User: The target is a multi-ubiquitin domain-containing protein from an unclassified Rhizobium.

Target sequence: MTETGTANEHGNEKEQAMTRHLENADGQGQILIGERLSPVAYQVSVEEIDGRYQASVSLHAPRDWLLKQGFKSRATLILANGDRTDVGHDGPVDIGDNVSVILSGAPQSFDDQASLVEKFPELKLGEA

Starting nanobody, numbered sequentially along the chain: QVQLQESGGGLVQAGGSLRLSCAASGSTFSRYIMGWYRQAPGKQRELLASIYSNGVAFYADSVKDRFTISRDNAKNTVYLQINSLKPEDTAVYYCNSLLFLGAYVREEYWGQGTQVTVSS

Structure prediction before any mutation:
Amino acid sequence: MTETGTANEHGNEKEQAMTRHLENADGQGQILIGERLSPVAYQVSVEEIDGRYQASVSLHAPRDWLLKQGFKSRATLILANGDRTDVGHDGPVDIGDNVSVILSGAPQSFDDQASLVEKFPELKLGEA
Amino acid sequence: QVQLQESGGGLVQAGGSLRLSCAASGSTFSRYIMGWYRQAPGKQRELLASIYSNGVAFYADSVKDRFTISRDNAKNTVYLQINSLKPEDTAVYYCNSLLFLGAYVREEYWGQGTQVTVSS
Repeated sequence: MTETGTANEHGNEKEQAMTRHLENADGQGQILIGERLSPVAYQVSVEEIDGRYQASVSLHAPRDWLLKQGFKSRATLILANGDRTDVGHDGPVDIGDNVSVILSGAPQSFDDQASLVEKFPELKLGEA
Repeated sequence: QVQLQESGGGLVQAGGSLRLSCAASGSTFSRYIMGWYRQAPGKQRELLASIYSNGVAFYADSVKDRFTISRDNAKNTVYLQINSLKPEDTAVYYCNSLLFLGAYVREEYWGQGTQVTVSS
């Protein structure tokens, strides 16, 4: 059983950041679409990239529910810590889109775990 | 299909309390976010409180110290305890449910509402 020690798949090394997935966590917050505030759940995904941290938020919603709320392409997500962040879909959502739509926020970078947890207190950081 | 039925509204003097109930027909709420909203005449419907499937609660600042939301999953019922009532709390109070599967919103349901009237 020597497959582990000699199976070097990196014979052609690419210039890649050293990325390690750390955690997926569920957050509880609210979404503001125009003037409508609704409770939602969202997911936080955390990566470690070259000793720094990157966090991304996302949520899935039915197309028809979003349209009923008046959603076009962007909304404000109020995170569990009370901070506001923009989330959105690439382009306007209409009846031609998939029945389940993903709203995503821009990835955010953090130099240390303390600032990361201040932004996302729902994280456990099982290896910190 | 979920049907929501509010009860517990009525006429009450300022400073009084009411306990509103919202019963769901035909299913459990263990996966639902339950919420209470109100709407006064000529005003937009506003979110007052919500309780997530994991039991975490949210309260609007306007009612934070006076209202308490709770849920009883065995009875498929959510409650809103409303204390220290003021005339400006007069409104129709609505129960709302959002069916979640993970981070997905799947369905939304509304009750017919219950009137709360606060006299001075």

Expert: All structures and outcomes here are computed predictions, and none has been checked by experiment.

User: Does the Arg106Phe mutant show enhanced predicted affinity over the starting nanobody?

Expert: Yes, enhanced, and it becomes the current lead. Arg106, in CDR3, only grazes the target's Pro62, whereas phenylalanine rests against both Pro62 and Trp65. An aromatic ring probably suits these nonpolar surfaces better than a charged side chain does.

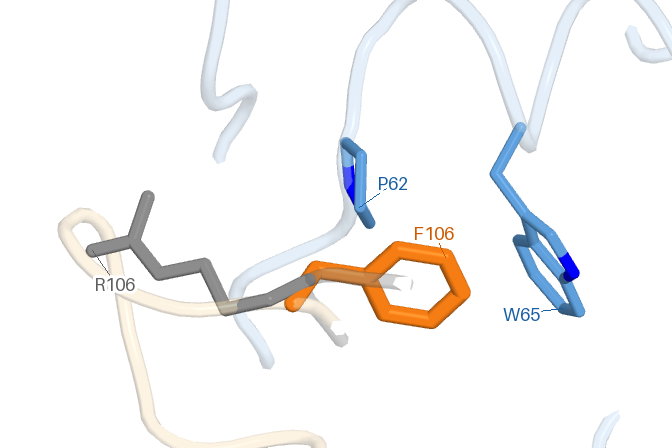
Arg106Phe beside the target's Pro62 and Trp65, with the old side chain gray, the new one orange and target residues blue. These views use one predicted model apiece and draw its polar contacts as dashes; the text counts only contacts that most of the models share.

User: Would Ile33Arg + Asn54Tyr help or hurt the interaction?

Expert: Hurt, and badly, according to the prediction. In the current lead, Ile33 of CDR1 lies against the target's Pro39, and Asn54 of CDR2 hydrogen-bonds to the target's Gln28. The mutant has no reliable placement. A charge beside the proline or a bulky ring beside the glutamine could be responsible.

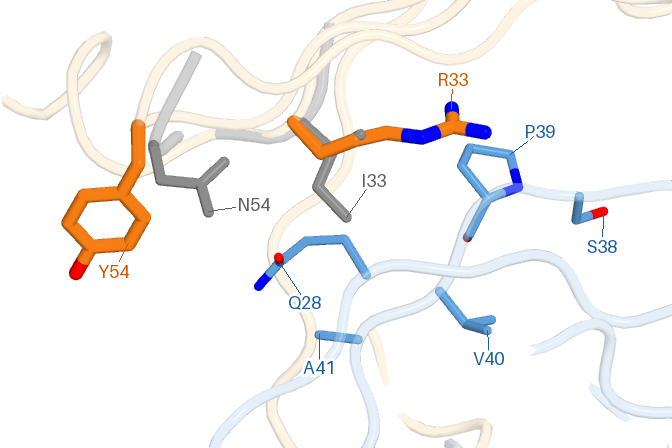
Ile33Arg + Asn54Tyr overlaid on the earlier pose, near the target's Gln28 and Pro39.

User: Describe how Tyr52Val + Phe106Trp binds compared with the current lead.

Expert: It is predicted to bind far more weakly. Tyr52, in CDR2, contacts the target's Gln28 and Pro39 and hydrogen-bonds to Gln30 and the Gly29 backbone. Valine lacks its reach and hydroxyl, while tryptophan adds bulk beside the target's Pro62 and Trp65. The mutant's pose is too uncertain to separate these effects.

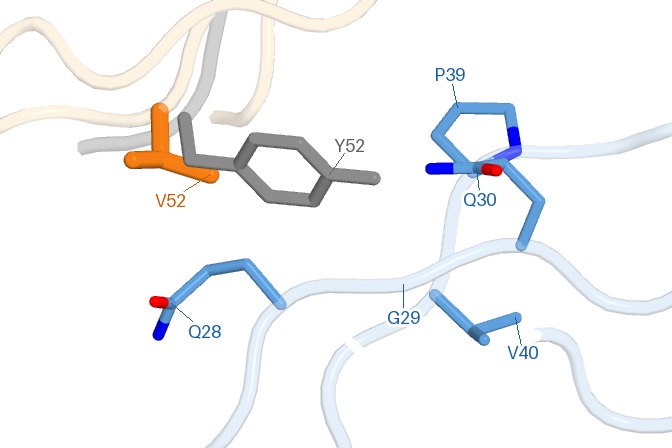
Tyr52Val overlaid on the earlier pose, near the target's Gln28, Gly29, Gln30 and Pro39.

User: What is the impact of Phe58Gly + Leu98Ile on binding strength?

Expert: Predicted binding strength decreases sharply. Phe58 of CDR2 covers the target's Gln30 and Leu37, and Leu98 of CDR3 touches the target's Pro39. No dependable pose emerges for the mutant. Removing a whole ring seems more disruptive than exchanging leucine for its isomer, though neither mutation is isolated.

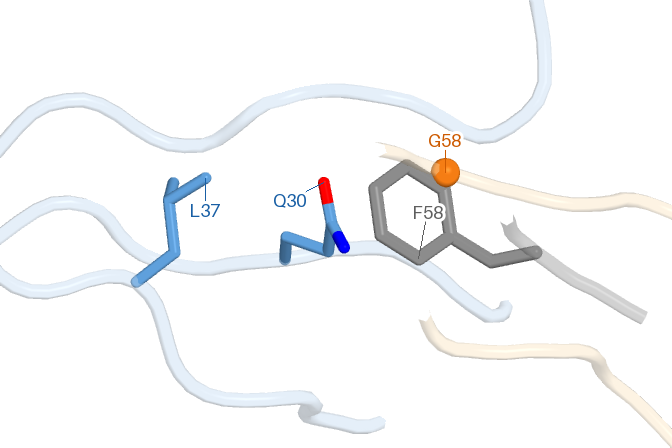
Phe58Gly beside the target's Gln30 and Leu37.

User: Does Phe100Asp enhance affinity over the current lead?

Expert: No, predicted affinity is comparable, so the lead stays. Phe100, in CDR3, sits against the target's Val40, Ala41 and Pro62, while aspartate makes no lasting contact. However, the pose shifts and the binder's Glu108 gains a salt bridge to the target's Arg36, which may offset the lost packing.

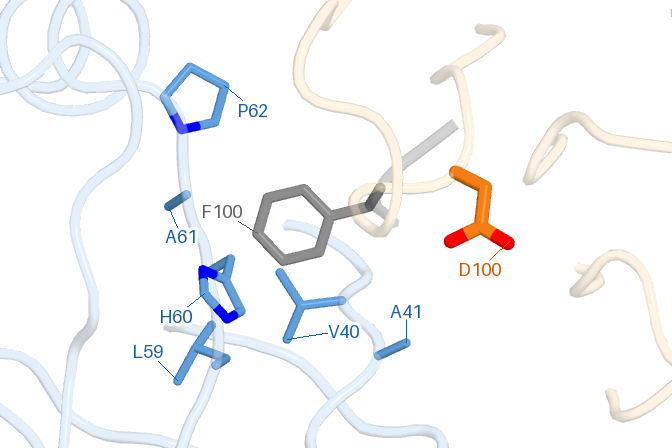
Phe100Asp near the target's Val40, Ala41 and Pro62.

User: Would Tyr52Ala help or hurt?

Expert: Hurt, the prediction says. Alanine only brushes the target's Gln28, giving up tyrosine's packing and its hydrogen bonds to the target's Gly29 and Gln30. The binder's Asn54 also loses its bond to Gln28, and a new contact there from the binder's Ile33 apparently cannot compensate. This single mutation suggests that the tyrosine anchors CDR2.

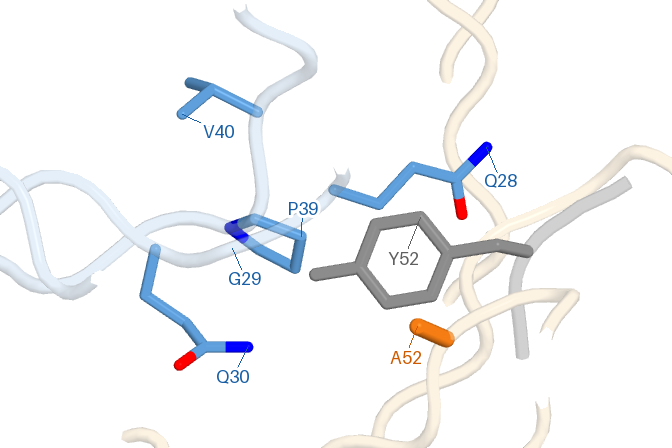
Tyr52Ala near the target's Gln28, Gly29, Gln30 and Pro39.

User: How does Ile33Phe + Phe106Thr bind compared with the current lead?

Expert: Much more weakly, as modelled, with no trustworthy pose. Phenylalanine may crowd the target's Pro39, where Ile33 fits, and threonine removes the ring that meets the target's Pro62 and Trp65. Either could account for the loss.

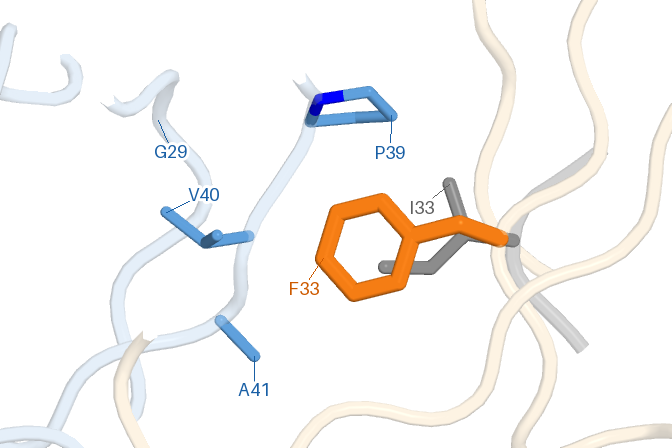
Ile33Phe overlaid on the earlier pose, near the target's Pro39 and Val40.

User: Identify the impact of Phe58His on binding strength.

Expert: Computed binding strength decreases. Histidine lies against the target's Gly29 instead of Gln30 and Leu37, the pose moves, and the binder's Tyr52 loses its hydrogen bond to the target's Gln30. A smaller, more polar ring is probably a poorer partner for the leucine.

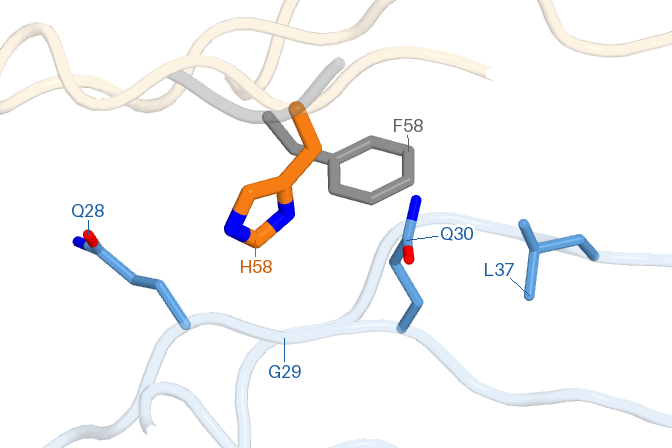
Phe58His near the target's Gly29, Gln30 and Leu37.

User: Does Phe58Trp + Leu98Ile show enhanced affinity?

Expert: Yes, predicted affinity is enhanced, and this is now the current lead. Tryptophan keeps the packing against the target's Gln30 and Leu37 and adds a hydrogen bond to Gln30, presumably through its ring NH. Ile98 touches the target's Pro39, as leucine did.

Elsewhere, the binder's framework residues Tyr37 and Gln44 gain hydrogen bonds to the target's Leu37 backbone and Glu35, respectively, and the binder's Glu108 forms a salt bridge with the target's Arg36. The gain belongs to the pair, but since isoleucine is tolerated here, glycine looks the likelier cause of the Phe58Gly + Leu98Ile result.

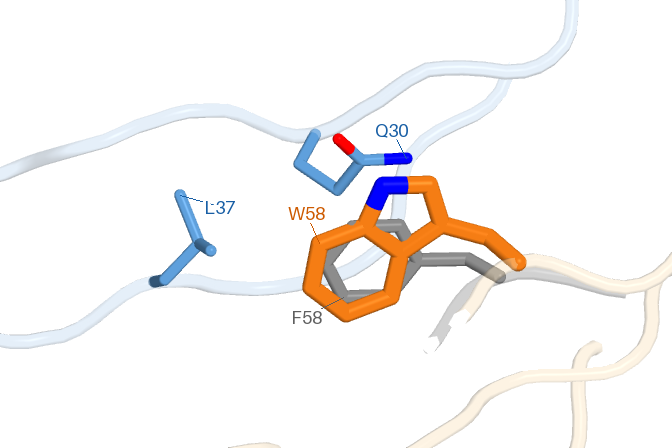
Phe58Trp beside the target's Gln30 and Leu37.

User: Would Tyr52Ser + Asn54Val help or hurt?

Expert: They are expected to hurt severely. Serine retains contact with the target's Gln28, but its hydroxyl seems too close to the backbone to reach Gly29 and Gln30 as tyrosine's does. Valine cannot replace the hydrogen bond from Asn54 to the target's Gln28 and finds no stable contact.

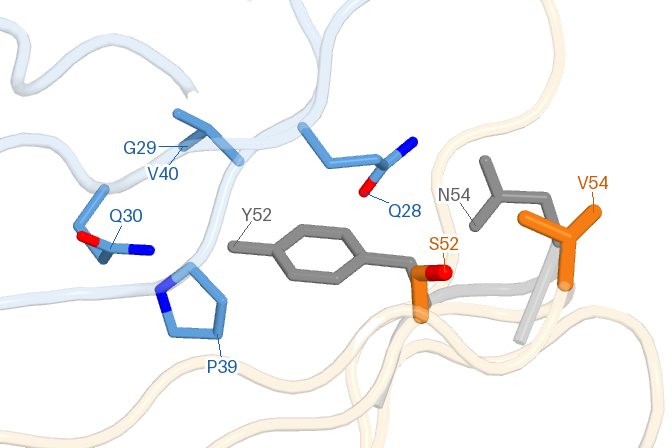
Tyr52Ser + Asn54Val near the target's Gln28, Gly29, Gln30 and Pro39.

User: Describe how Ile98Leu + Phe100His binds compared with the current lead.

Expert: It is predicted to bind more tightly and takes over as the current lead. The restored Leu98 meets the target's Trp65, where isoleucine touched Pro39. Phe100 contacted only the target's Val40 in the previous lead, while histidine lies against Val40 and Ala41 and hydrogen-bonds to the Ala41 backbone. A ring with polar atoms plausibly suits this exposed strand, though the two mutations share the credit.

The binder's Ala103 gains contacts with the target's Tyr42 and Gln43, and its Tyr37 bonds to the target's Arg36. In exchange, the binder's Leu47, Ala103 and Phe106 give up interactions with the target's Ser38, Ser100 and Pro62, respectively.

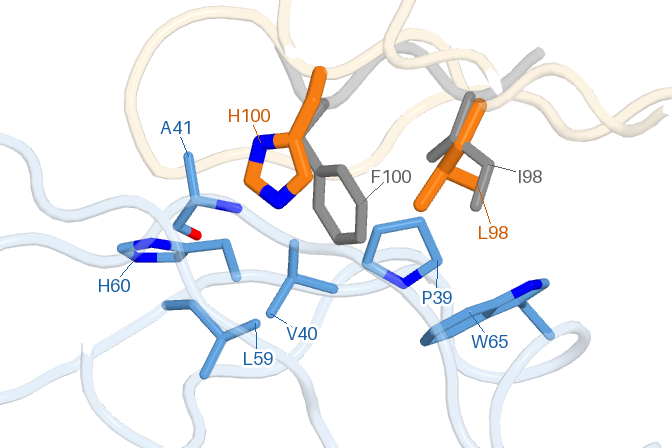
Ile98Leu + Phe100His near the target's Pro39, Val40, Ala41 and Trp65.

User: What impact does His100Leu + Ala103Phe have on binding strength?

Expert: Modelled binding strength decreases. Leucine hardly reaches the target's Ala41 and cannot make histidine's hydrogen bond. Phe103, in CDR3, touches more of the target, including Ala41 and His60, but lacks alanine's backbone hydrogen bond with His60. The binder's Leu98 also slips from the target's Trp65 back to Pro39, and its Val105 leaves the target's Ala61. Extra bulk apparently does not make up for a well-seated loop.

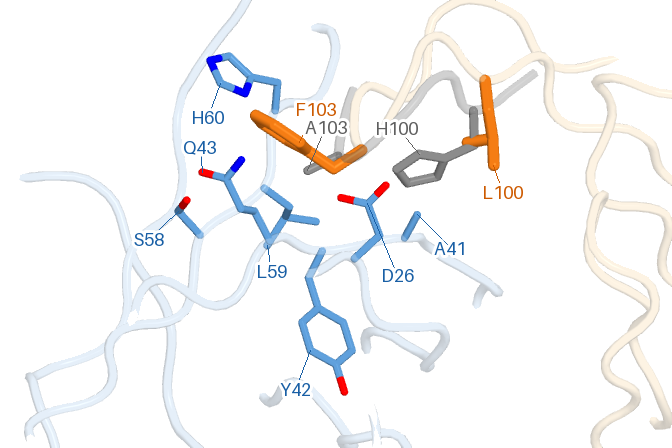
His100Leu + Ala103Phe near the target's Ala41, Tyr42, Gln43, Leu59 and His60.

User: Does Asn96Glu enhance affinity?

Expert: No, predicted affinity is greatly diminished. Asn96, at the base of CDR3, just skims the target's Arg36. Glutamate forms no salt bridge with it and merely grazes the target's Pro39. The binder's Tyr37, Leu98 and Ala103 lose interactions with the target's Arg36, Trp65 and Tyr42, respectively, although its His100 and Phe106 gain some. An unpaired charge at the interface may be the cost, since these contacts alone hardly explain so large a drop.

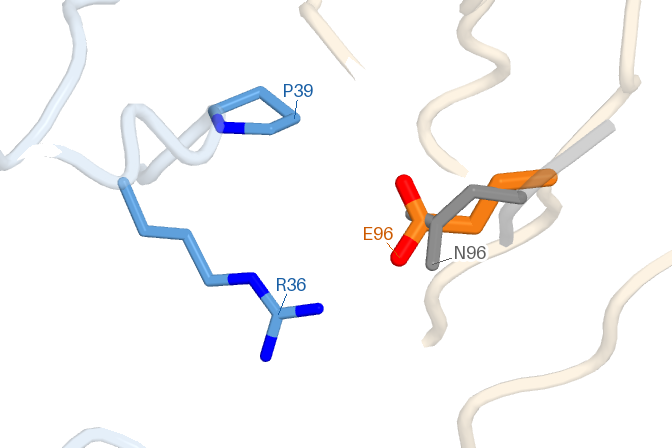
Asn96Glu near the target's Arg36 and Pro39.

User: Would Phe106Leu help or hurt?

Expert: Neither, really, in the prediction, and the current lead stands. In this lead Phe106 only lightly touches the target's Pro62, and leucine does the same. The ring that helped earlier seems dispensable now that the CDR3 contacts have rearranged.

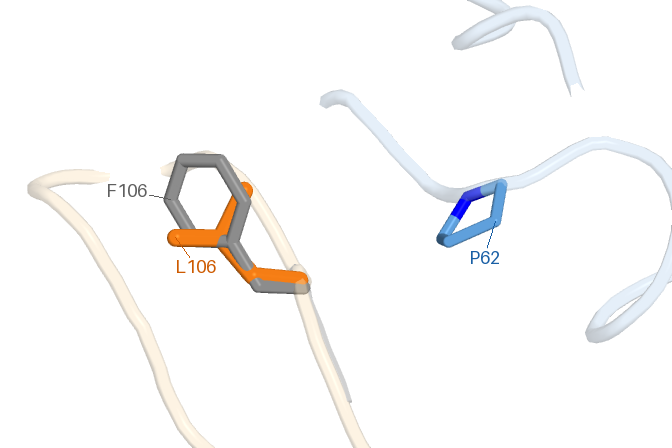
Phe106Leu beside the target's Pro62.

User: How does Tyr52Met + Asn96Asp bind compared with the current lead?

Expert: Far more weakly, by prediction. Methionine still lies against the target's Gln28 and Gly29, but loses the Pro39 contact and tyrosine's hydrogen bonds. The binder's Asn54 also lets go of the target's Gln28, and Asp96 has no persistent partner. Both mutations resemble earlier unfavorable ones, so both may contribute.

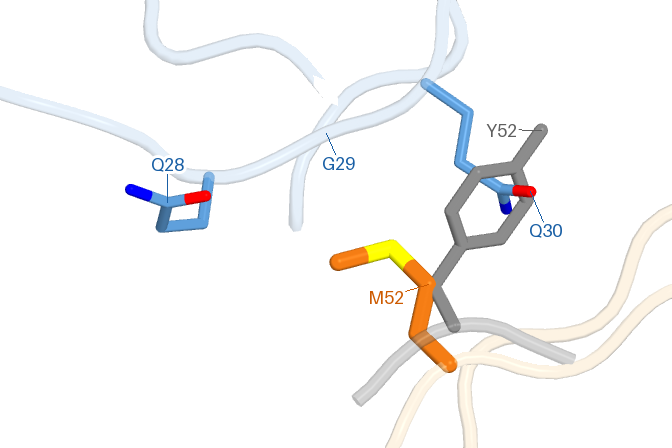
Tyr52Met near the target's Gln28, Gly29 and Gln30, with the old binder overlaid on the new pose.

User: Which design is best overall, and what does this target want from a binder?

Expert: The best carries Phe58Trp + Phe100His + Arg106Phe. It is predicted to bind far better than the starting nanobody, with a confidently modelled interface.

Final sequence: QVQLQESGGGLVQAGGSLRLSCAASGSTFSRYIMGWYRQAPGKQRELLASIYSNGVAWYADSVKDRFTISRDNAKNTVYLQINSLKPEDTAVYYCNSLLHLGAYVFEEYWGQGTQVTVSS

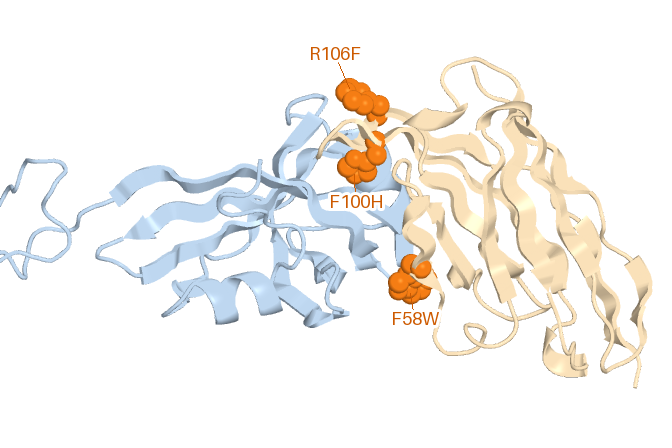
The final complex, with the target pale blue, the binder pale orange and side chains that differ from the start as orange spheres.

In CDR2, the predictions favor side chains that pack and hydrogen-bond together: Tyr52 across the target's Gln28 to Gln30 and Pro39, and Trp58 against its Gln30 and Leu37, supported by Asn54's bond to Gln28. The binder's Ile33, Leu47 and Ser50 surround the target's Pro39, while its Tyr37, Gln44 and Glu108 supply polar partners for the target's Glu35 to Leu37.

In CDR3, they favor Leu98 against the target's Trp65, His100 at its Ala41 backbone, and a small Ala103 that, like Val105, pairs with the backbone of its His60. Binder position 106 accepts either phenylalanine or leucine.

The predictions argue against replacing the binder's Tyr52, shrinking its position 58, or placing an acid at its position 96, despite the target's nearby Arg36. Larger residues at binder positions 33 and 103, and substitutes for Asn54, also look risky, though that evidence comes only from paired mutations.